Interface edits in a nanobody designed against a SprT-like protein

The target was a SprT-like domain-containing protein from Bacteroidota: MMIEFENIRSVKFQDLICDVMEFGRKKLFPRHKHVYINIIAMRNKGVYGDCMYEDDRDFTIRFDTTLSQKEIVTTLLHELVHVKQYLYKEEMDYDLPYEKRPHEIEALVKEKQLTEAYYGQT

The starting binder was a nanobody (VHH) of 114 residues: DVQLQESGGGLVQAGGSLRLSCAASGSILRFFSIGWWRQAPGKEREFVARIVLQSTIVLADSVKGRFTISIDSAENTLALQMNRLKPEDTAVYYCFASVGGEYWGQGTQVTVSS

Predicted structure:
Amino acid sequence: MMIEFENIRSVKFQDLICDVMEFGRKKLFPRHKHVYINIIAMRNKGVYGDCMYEDDRDFTIRFDTTLSQKEIVTTLLHELVHVKQYLYKEEMDYDLPYEKRPHEIEALVKEKQLTEAYYGQT
Amino acid sequence: DVQLQESGGGLVQAGGSLRLSCAASGSILRFFSIGWWRQAPGKEREFVARIVLQSTIVLADSVKGRFTISIDSAENTLALQMNRLKPEDTAVYYCFASVGGEYWGQGTQVTVSS
Repeated sequence: MMIEFENIRSVKFQDLICDVMEFGRKKLFPRHKHVYINIIAMRNKGVYGDCMYEDDRDFTIRFDTTLSQKEIVTTLLHELVHVKQYLYKEEMDYDLPYEKRPHEIEALVKEKQLTEAYYGQT
Repeated sequence: DVQLQESGGGLVQAGGSLRLSCAASGSILRFFSIGWWRQAPGKEREFVARIVLQSTIVLADSVKGRFTISIDSAENTLALQMNRLKPEDTAVYYCFASVGGEYWGQGTQVTVSS
């Protein structure tokens, strides 16, 4: 996995994010090792984060700068589910309300499971 | 005791390539993070590239698509392959590693002529 950071200057925090991202990759898409992700800390419009496909195997993940560290970990794992969904070309039905979209339902379920697993490893 | 030694710096024309190496005392696989920083005259030291947990590569935007970082575990070295070099890449390049503490090499000069 290759990562680029924007608006995240702490090397220690960047390295925590790298640990979380590799944990999520191994659980969600272990066969896809060559993925490029730009991670951006920024203010957003009332969402914790988002995931955008750029091209090829390139993605952008954004998270709100006001989130706690635990909320950032949870958000990153959530957005990695969307990376997985895109890599496997899973159907995304945007015609449904947000809370009823199958891909968002999966992301919410998996973020909880992955977050618990991440903090349960010691 | 951690010792880092860079090599492979030099003078190269713009558009050319260089390969930097960093030799570590003890196993290079013991580091949580290992990589490269650079400092141009009159500028602050800037991040270039690193490998975290031997698997995740972090790149600066300015070197994306031009620089490749890797570990050669057989040679116990970190490598930075620098392609399509620009005059702006002229700097002293430092090897950096983290394993509870932070450790720096002495640096190697890279000069890119136009």

The site combined a strand, target Met1 to Phe5, with a helical face carrying Val11, Gln14, Cys18 and the acidic Asp15, Asp19 and Glu22. The binder's CDR2 paired with the strand through backbone hydrogen bonds and laid side chains against the helix. Numbering is sequential along each chain and follows no antibody scheme.

All structures and binding effects were computed, so they are plausible estimates and not measurements. Each variant was made from, and compared with, the best design so far, called the incumbent.

The first variant combined glycine in place of Phe32, isoleucine in place of Ser33 and glycine in place of Leu59, and was predicted to weaken binding greatly. Phe32 had rested on target Asp15, Ser33 had grazed it, and Leu59 had shared a backbone hydrogen bond with target Ile3. The variant could not be placed reliably. Glycine removes packing surface and loosens the backbone, but no single edit could be blamed.

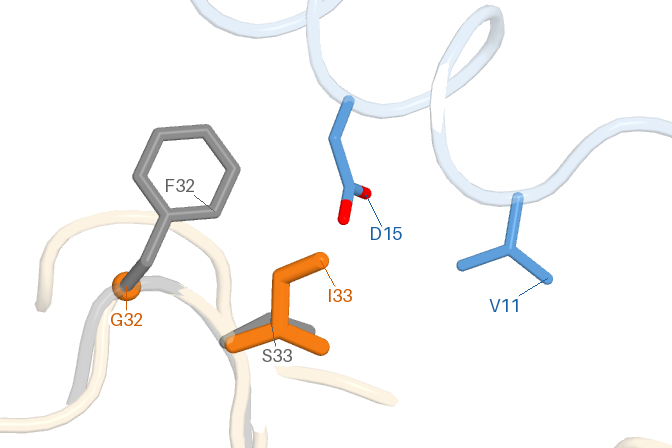
Isoleucine in place of Ser33 and glycine in place of Phe32, overlaid on the incumbent's pose near target Val11 and Asp15, with old side chains gray, new ones orange and target residues blue. Here and below, any dashes link polar atoms that lie close in one sampled model; the description keeps to bonds found in a majority of the models.

Proline in place of Ser33, leucine in place of Thr56 and proline in place of Val58 together ranked far lower. Thr56 had lain against target Ile3 and Cys18, and Val58 against Phe5. No dependable pose emerged. Proline at 58 may have distorted the pairing strand, although its effect was not isolated.

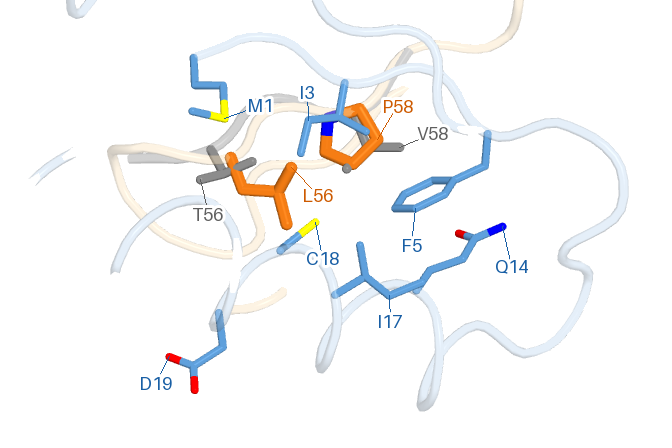
Leucine in place of Thr56 and proline in place of Val58, overlaid on the incumbent's pose near target Ile3, Phe5 and Cys18.

Arginine in place of Ser55 was expected to hurt badly. The serine had only brushed target Met1 and Glu22. Although arginine could in principle pair with the glutamate, the binder's position became uncertain, suggesting that opposite charge alone was insufficient.

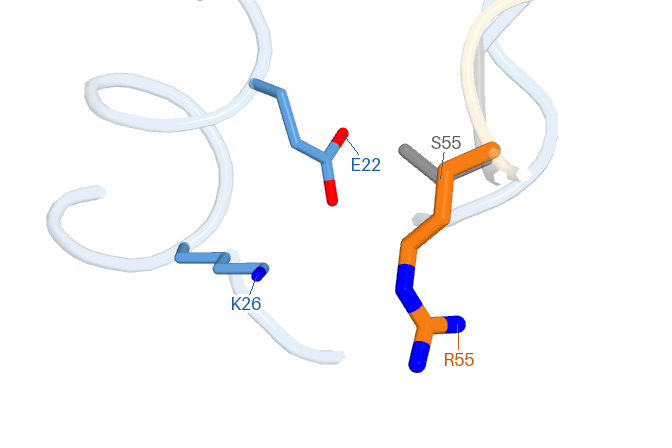
Arginine in place of Ser55, with target Glu22 and Lys26.

With valine in place of Ser33, the modelled interface deteriorated sharply. No reliable complex was obtained, a result that the serine's marginal contact with target Asp15 did not explain.

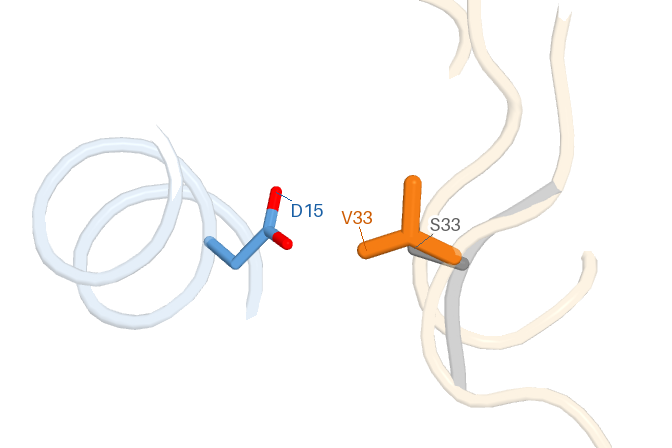
Valine in place of Ser33, overlaid on the incumbent's pose beside target Asp15.

Isoleucine in place of Arg50 was predicted to weaken binding severely. The arginine had formed a salt bridge with target Asp15 and had both hydrogen-bonded to and leaned on Gln14. A hydrocarbon side chain can supply neither polar interaction, which probably explained the loss of a defined pose.

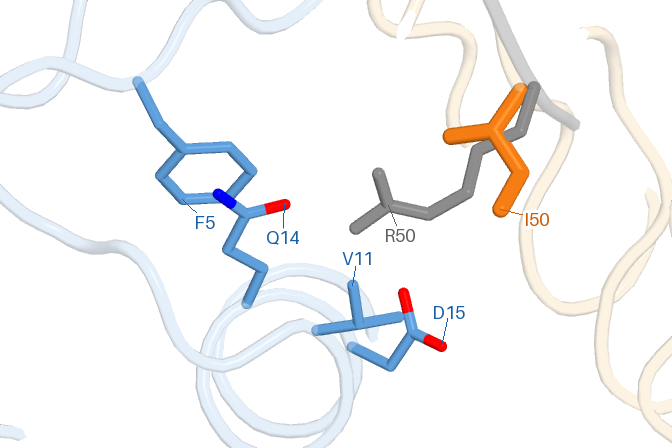
Isoleucine in place of Arg50, overlaid on the incumbent's pose near target Gln14 and Asp15.

Serine in place of Arg50 ranked far lower, with the docking again unresolved. Serine is polar but short and neutral, so engaging target Gln14 and Asp15 appeared to require arginine's reach, its charge or both.

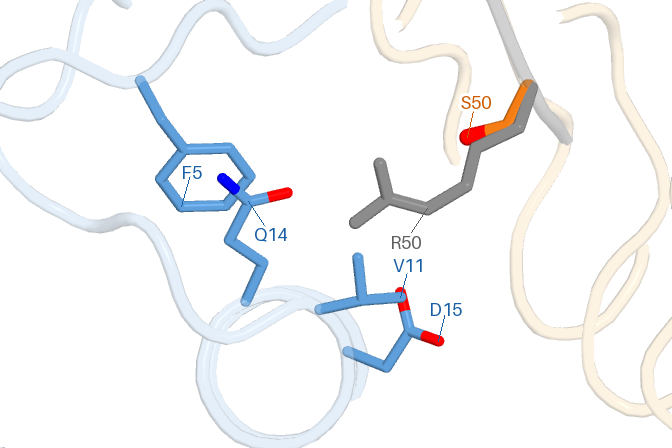
Serine in place of Arg50, overlaid on the incumbent's pose near target Gln14 and Asp15.

A variant with tyrosine in place of Ser33, histidine in place of Arg50 and leucine in place of Ser55 was expected to hurt greatly. It had no trustworthy placement. Histidine, shorter than arginine and mostly uncharged, was unlikely to preserve the salt bridge to target Asp15, though the other edits may also have contributed.

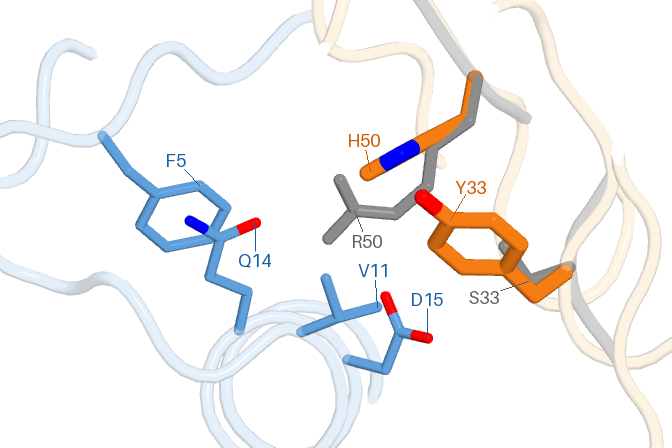
Histidine in place of Arg50 and tyrosine in place of Ser33, overlaid on the incumbent's pose near target Val11, Gln14 and Asp15.

Alanine in place of Val52 ranked lower. The valine had sat against target Asp15 and Cys18, and without it the pose was uncertain. Removing its methyl groups plausibly left this part of the helix poorly covered.

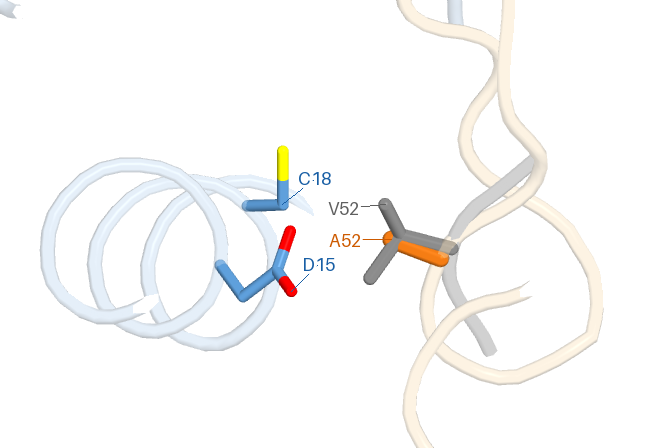
Alanine in place of Val52, with target Asp15 and Cys18.

Arginine in place of Ser33 was predicted to weaken binding greatly. Target Asp15, which the serine had skimmed, offered a possible charge partner, yet no settled pose resulted. The long side chain may have lacked room.

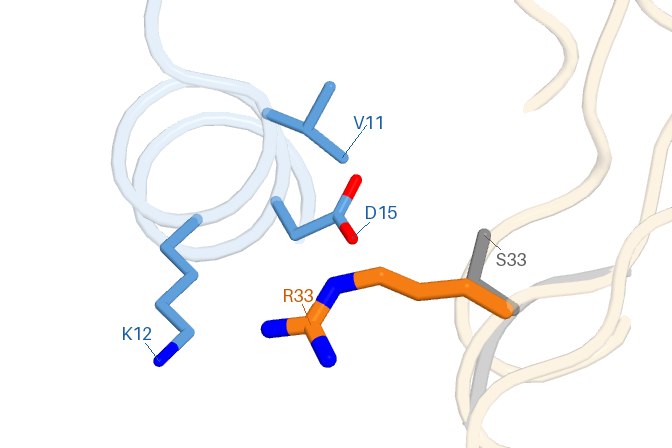
Arginine in place of Ser33, overlaid on the incumbent's pose near target Val11, Lys12 and Asp15.

Methionine in place of Ser55 left the ranking essentially unchanged. Where serine had made glancing contacts, methionine formed a backbone hydrogen bond with target Met1 and lay against Glu22 and Lys33. Binder Lys64 meanwhile lost contact with target Tyr36, perhaps offsetting the gain. The starting design remained the incumbent.

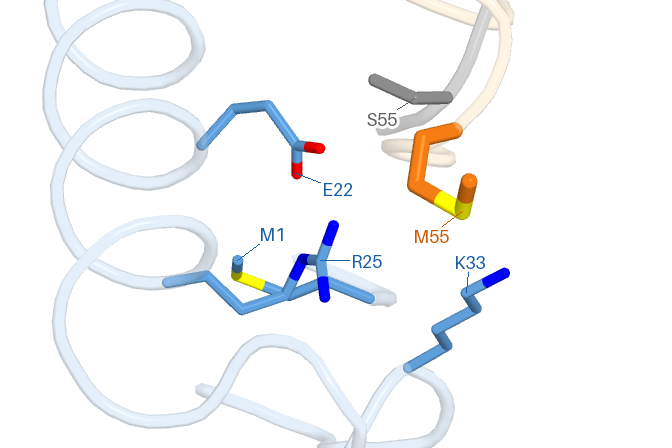
Methionine in place of Ser55, with target Met1, Glu22 and Lys33.

With leucine in place of Ser33, the modelled interface deteriorated severely. The binder could not be positioned with confidence. Crowding near target Asp15 was a possible cause, though the serine's faint contact offered little evidence.

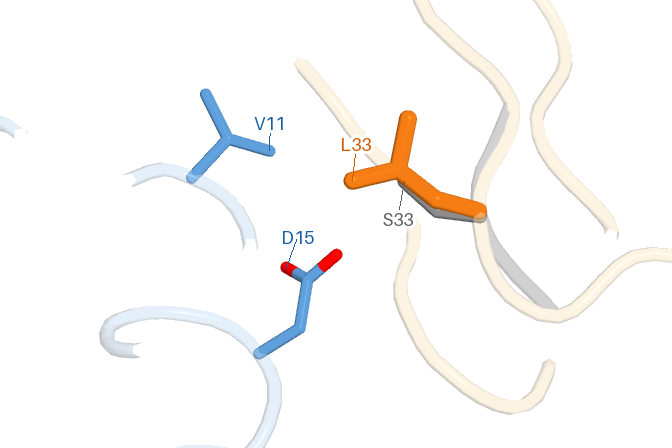
Leucine in place of Ser33, overlaid on the incumbent's pose near target Val11 and Asp15.

Asparagine in place of Ser55 was predicted to strengthen binding. The serine's light contacts gave way to a backbone hydrogen bond with target Met1 and to both packing and a hydrogen bond with Glu22. Binder Thr56 also gained a hydrogen bond to Glu22. A compact amide donor seemed well matched to that carboxylate, and this variant became the incumbent.

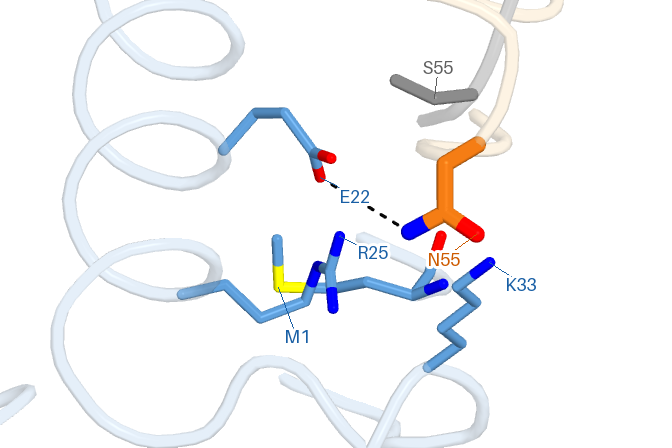
Asparagine in place of Ser55, with target Met1, Glu22 and Lys33.

Valine in place of Thr56 ranked higher. It kept the threonine's contacts with target Ile3 and Cys18 and exchanged the hydrogen bond to Glu22 for packing. Valine resembles threonine in shape but carries a methyl instead of a hydroxyl, which probably suited the nonpolar Ile3 and Cys18 better. The edit was carried forward alongside Asn55.

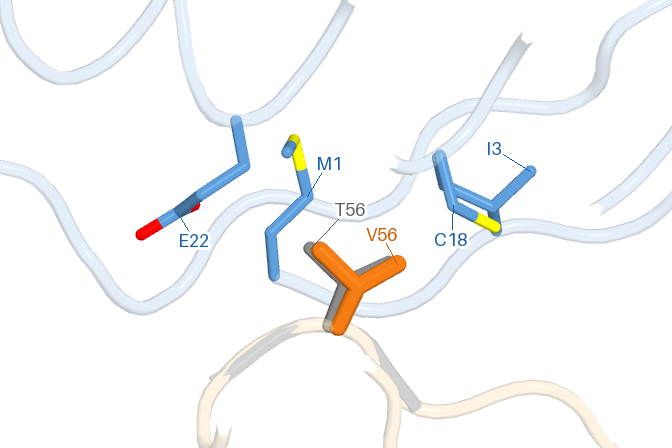
Valine in place of Thr56, with target Ile3, Cys18 and Glu22.

Threonine in place of Ile57 was expected to hurt. The backbone hydrogen bonds to target Met1 and Ile3 survived, but the packing against Met2 disappeared. Isoleucine therefore appeared to add useful hydrophobic contact to the strand pairing, and it was retained.

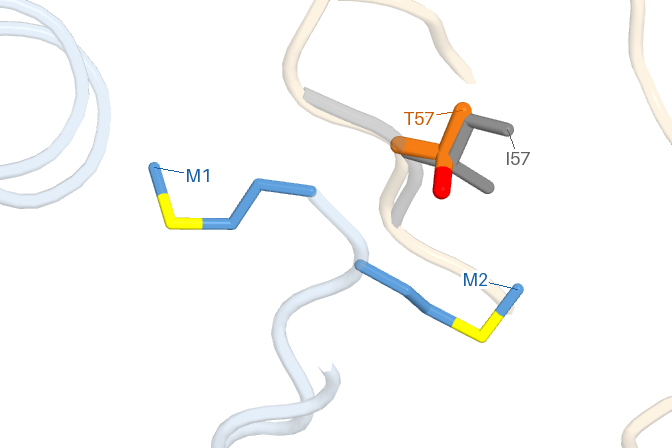
Threonine in place of Ile57, with target Met1 and Met2.

Phenylalanine in place of Asn55 ranked far lower. The backbone bond to target Met1 persisted and the ring lay against Glu22 and Lys33, but the hydrogen bond to Glu22 was lost. Covering a carboxylate without offering a donor may have been costly. Methionine had made similar contacts without penalty relative to the starting serine, however, so contacts did not fully explain the size of the drop.

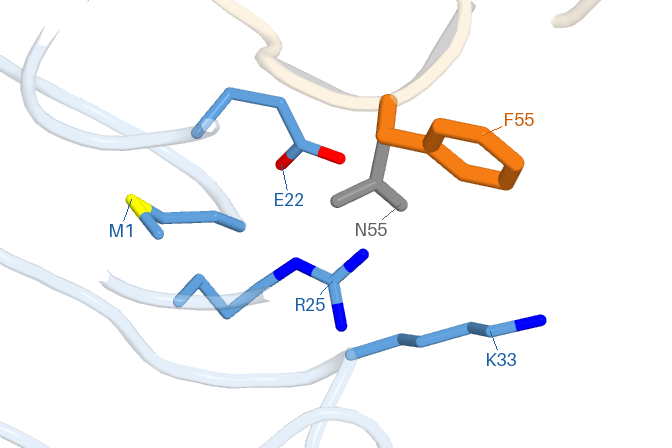
Phenylalanine in place of Asn55, with target Met1, Glu22 and Lys33.

With valine in place of Ser33, serine in place of Leu53 and serine in place of Asn55, the modelled interface improved. Leu53 had rested on target Asp19 and Glu22, whereas Ser53 hydrogen-bonded to Asp19 while still touching Glu22. Ser55 kept a hydrogen bond to Glu22 but gave up the packing there and the backbone bond to Met1. Val33 grazed target Asp15, where Ser33 had by then lacked any steady contact, and binder Val52 regained its contact with Asp15.

A hydroxyl at 53 plausibly suited the acidic surface better than leucine, but no edit could be credited alone. Valine at 33 had ranked far lower by itself in the starting design, so its effect apparently depended on the surrounding sequence. All three edits passed into the new incumbent.

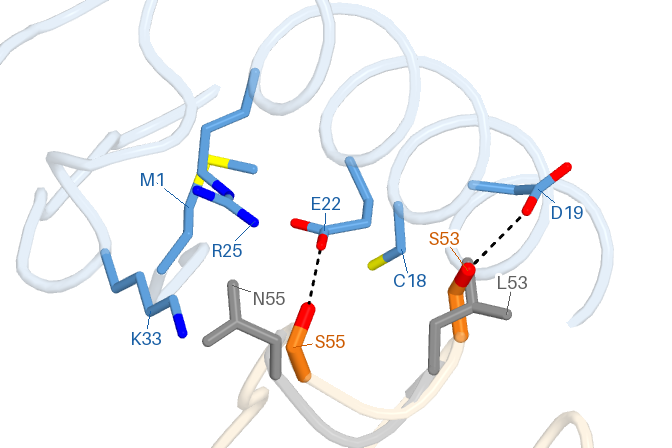
Serine in place of both Asn55 and Leu53, with target Met1, Asp19 and Glu22.

Phenylalanine in place of Leu59 made no appreciable difference to predicted binding. Both side chains lay against target Met2, and the ring found no additional partner, so leucine stayed.

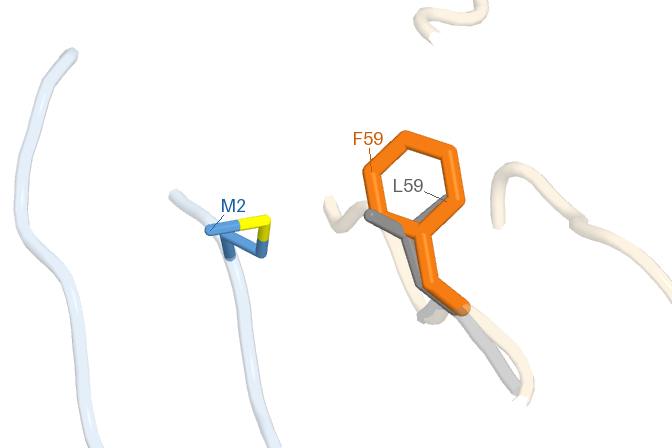
Phenylalanine in place of Leu59, with target Met2.

The best design overall carried valine in place of Ser33, serine in place of Leu53 and valine in place of Thr56, with position 55 back at its original serine. It ranked far higher than the start, and its interface was predicted with confidence.

Its sequence was: DVQLQESGGGLVQAGGSLRLSCAASGSILRFFVIGWWRQAPGKEREFVARIVSQSVIVLADSVKGRFTISIDSAENTLALQMNRLKPEDTAVYYCFASVGGEYWGQGTQVTVSS

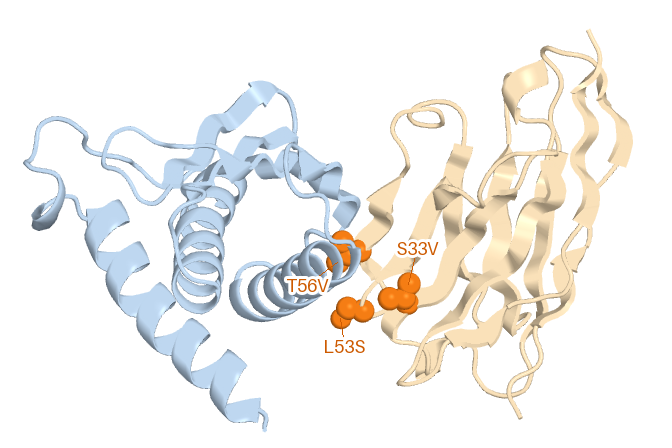
The whole final complex, with the target pale blue, the binder pale orange and the side chains that differ from the start as orange spheres.

Overall, the predictions favored a binder that met the target's strand with backbone pairing and nonpolar side chains. Binder Ile57 hydrogen-bonded to target Met1 and Ile3 and, with Leu59, covered Met2. Binder Val58 met target Phe5, Val56 spanned Ile3 and Cys18, and Val52 covered Asp15 and Cys18. The target's polar groups were best served by matching partners: the long, positive Arg50 for Gln14 and Asp15, and small neutral donors at binder positions 53 and 55 for Asp19 and Glu22. Binder Phe32 added packing against Asp15 and Asp19, and Lys64 a salt bridge to target Glu4.

The predictions argued against replacing Arg50, shrinking Val52, putting threonine at 57, or placing arginine or phenylalanine at 55. They also disfavored large side chains at 33, where even valine was accepted only alongside the changes in CDR2.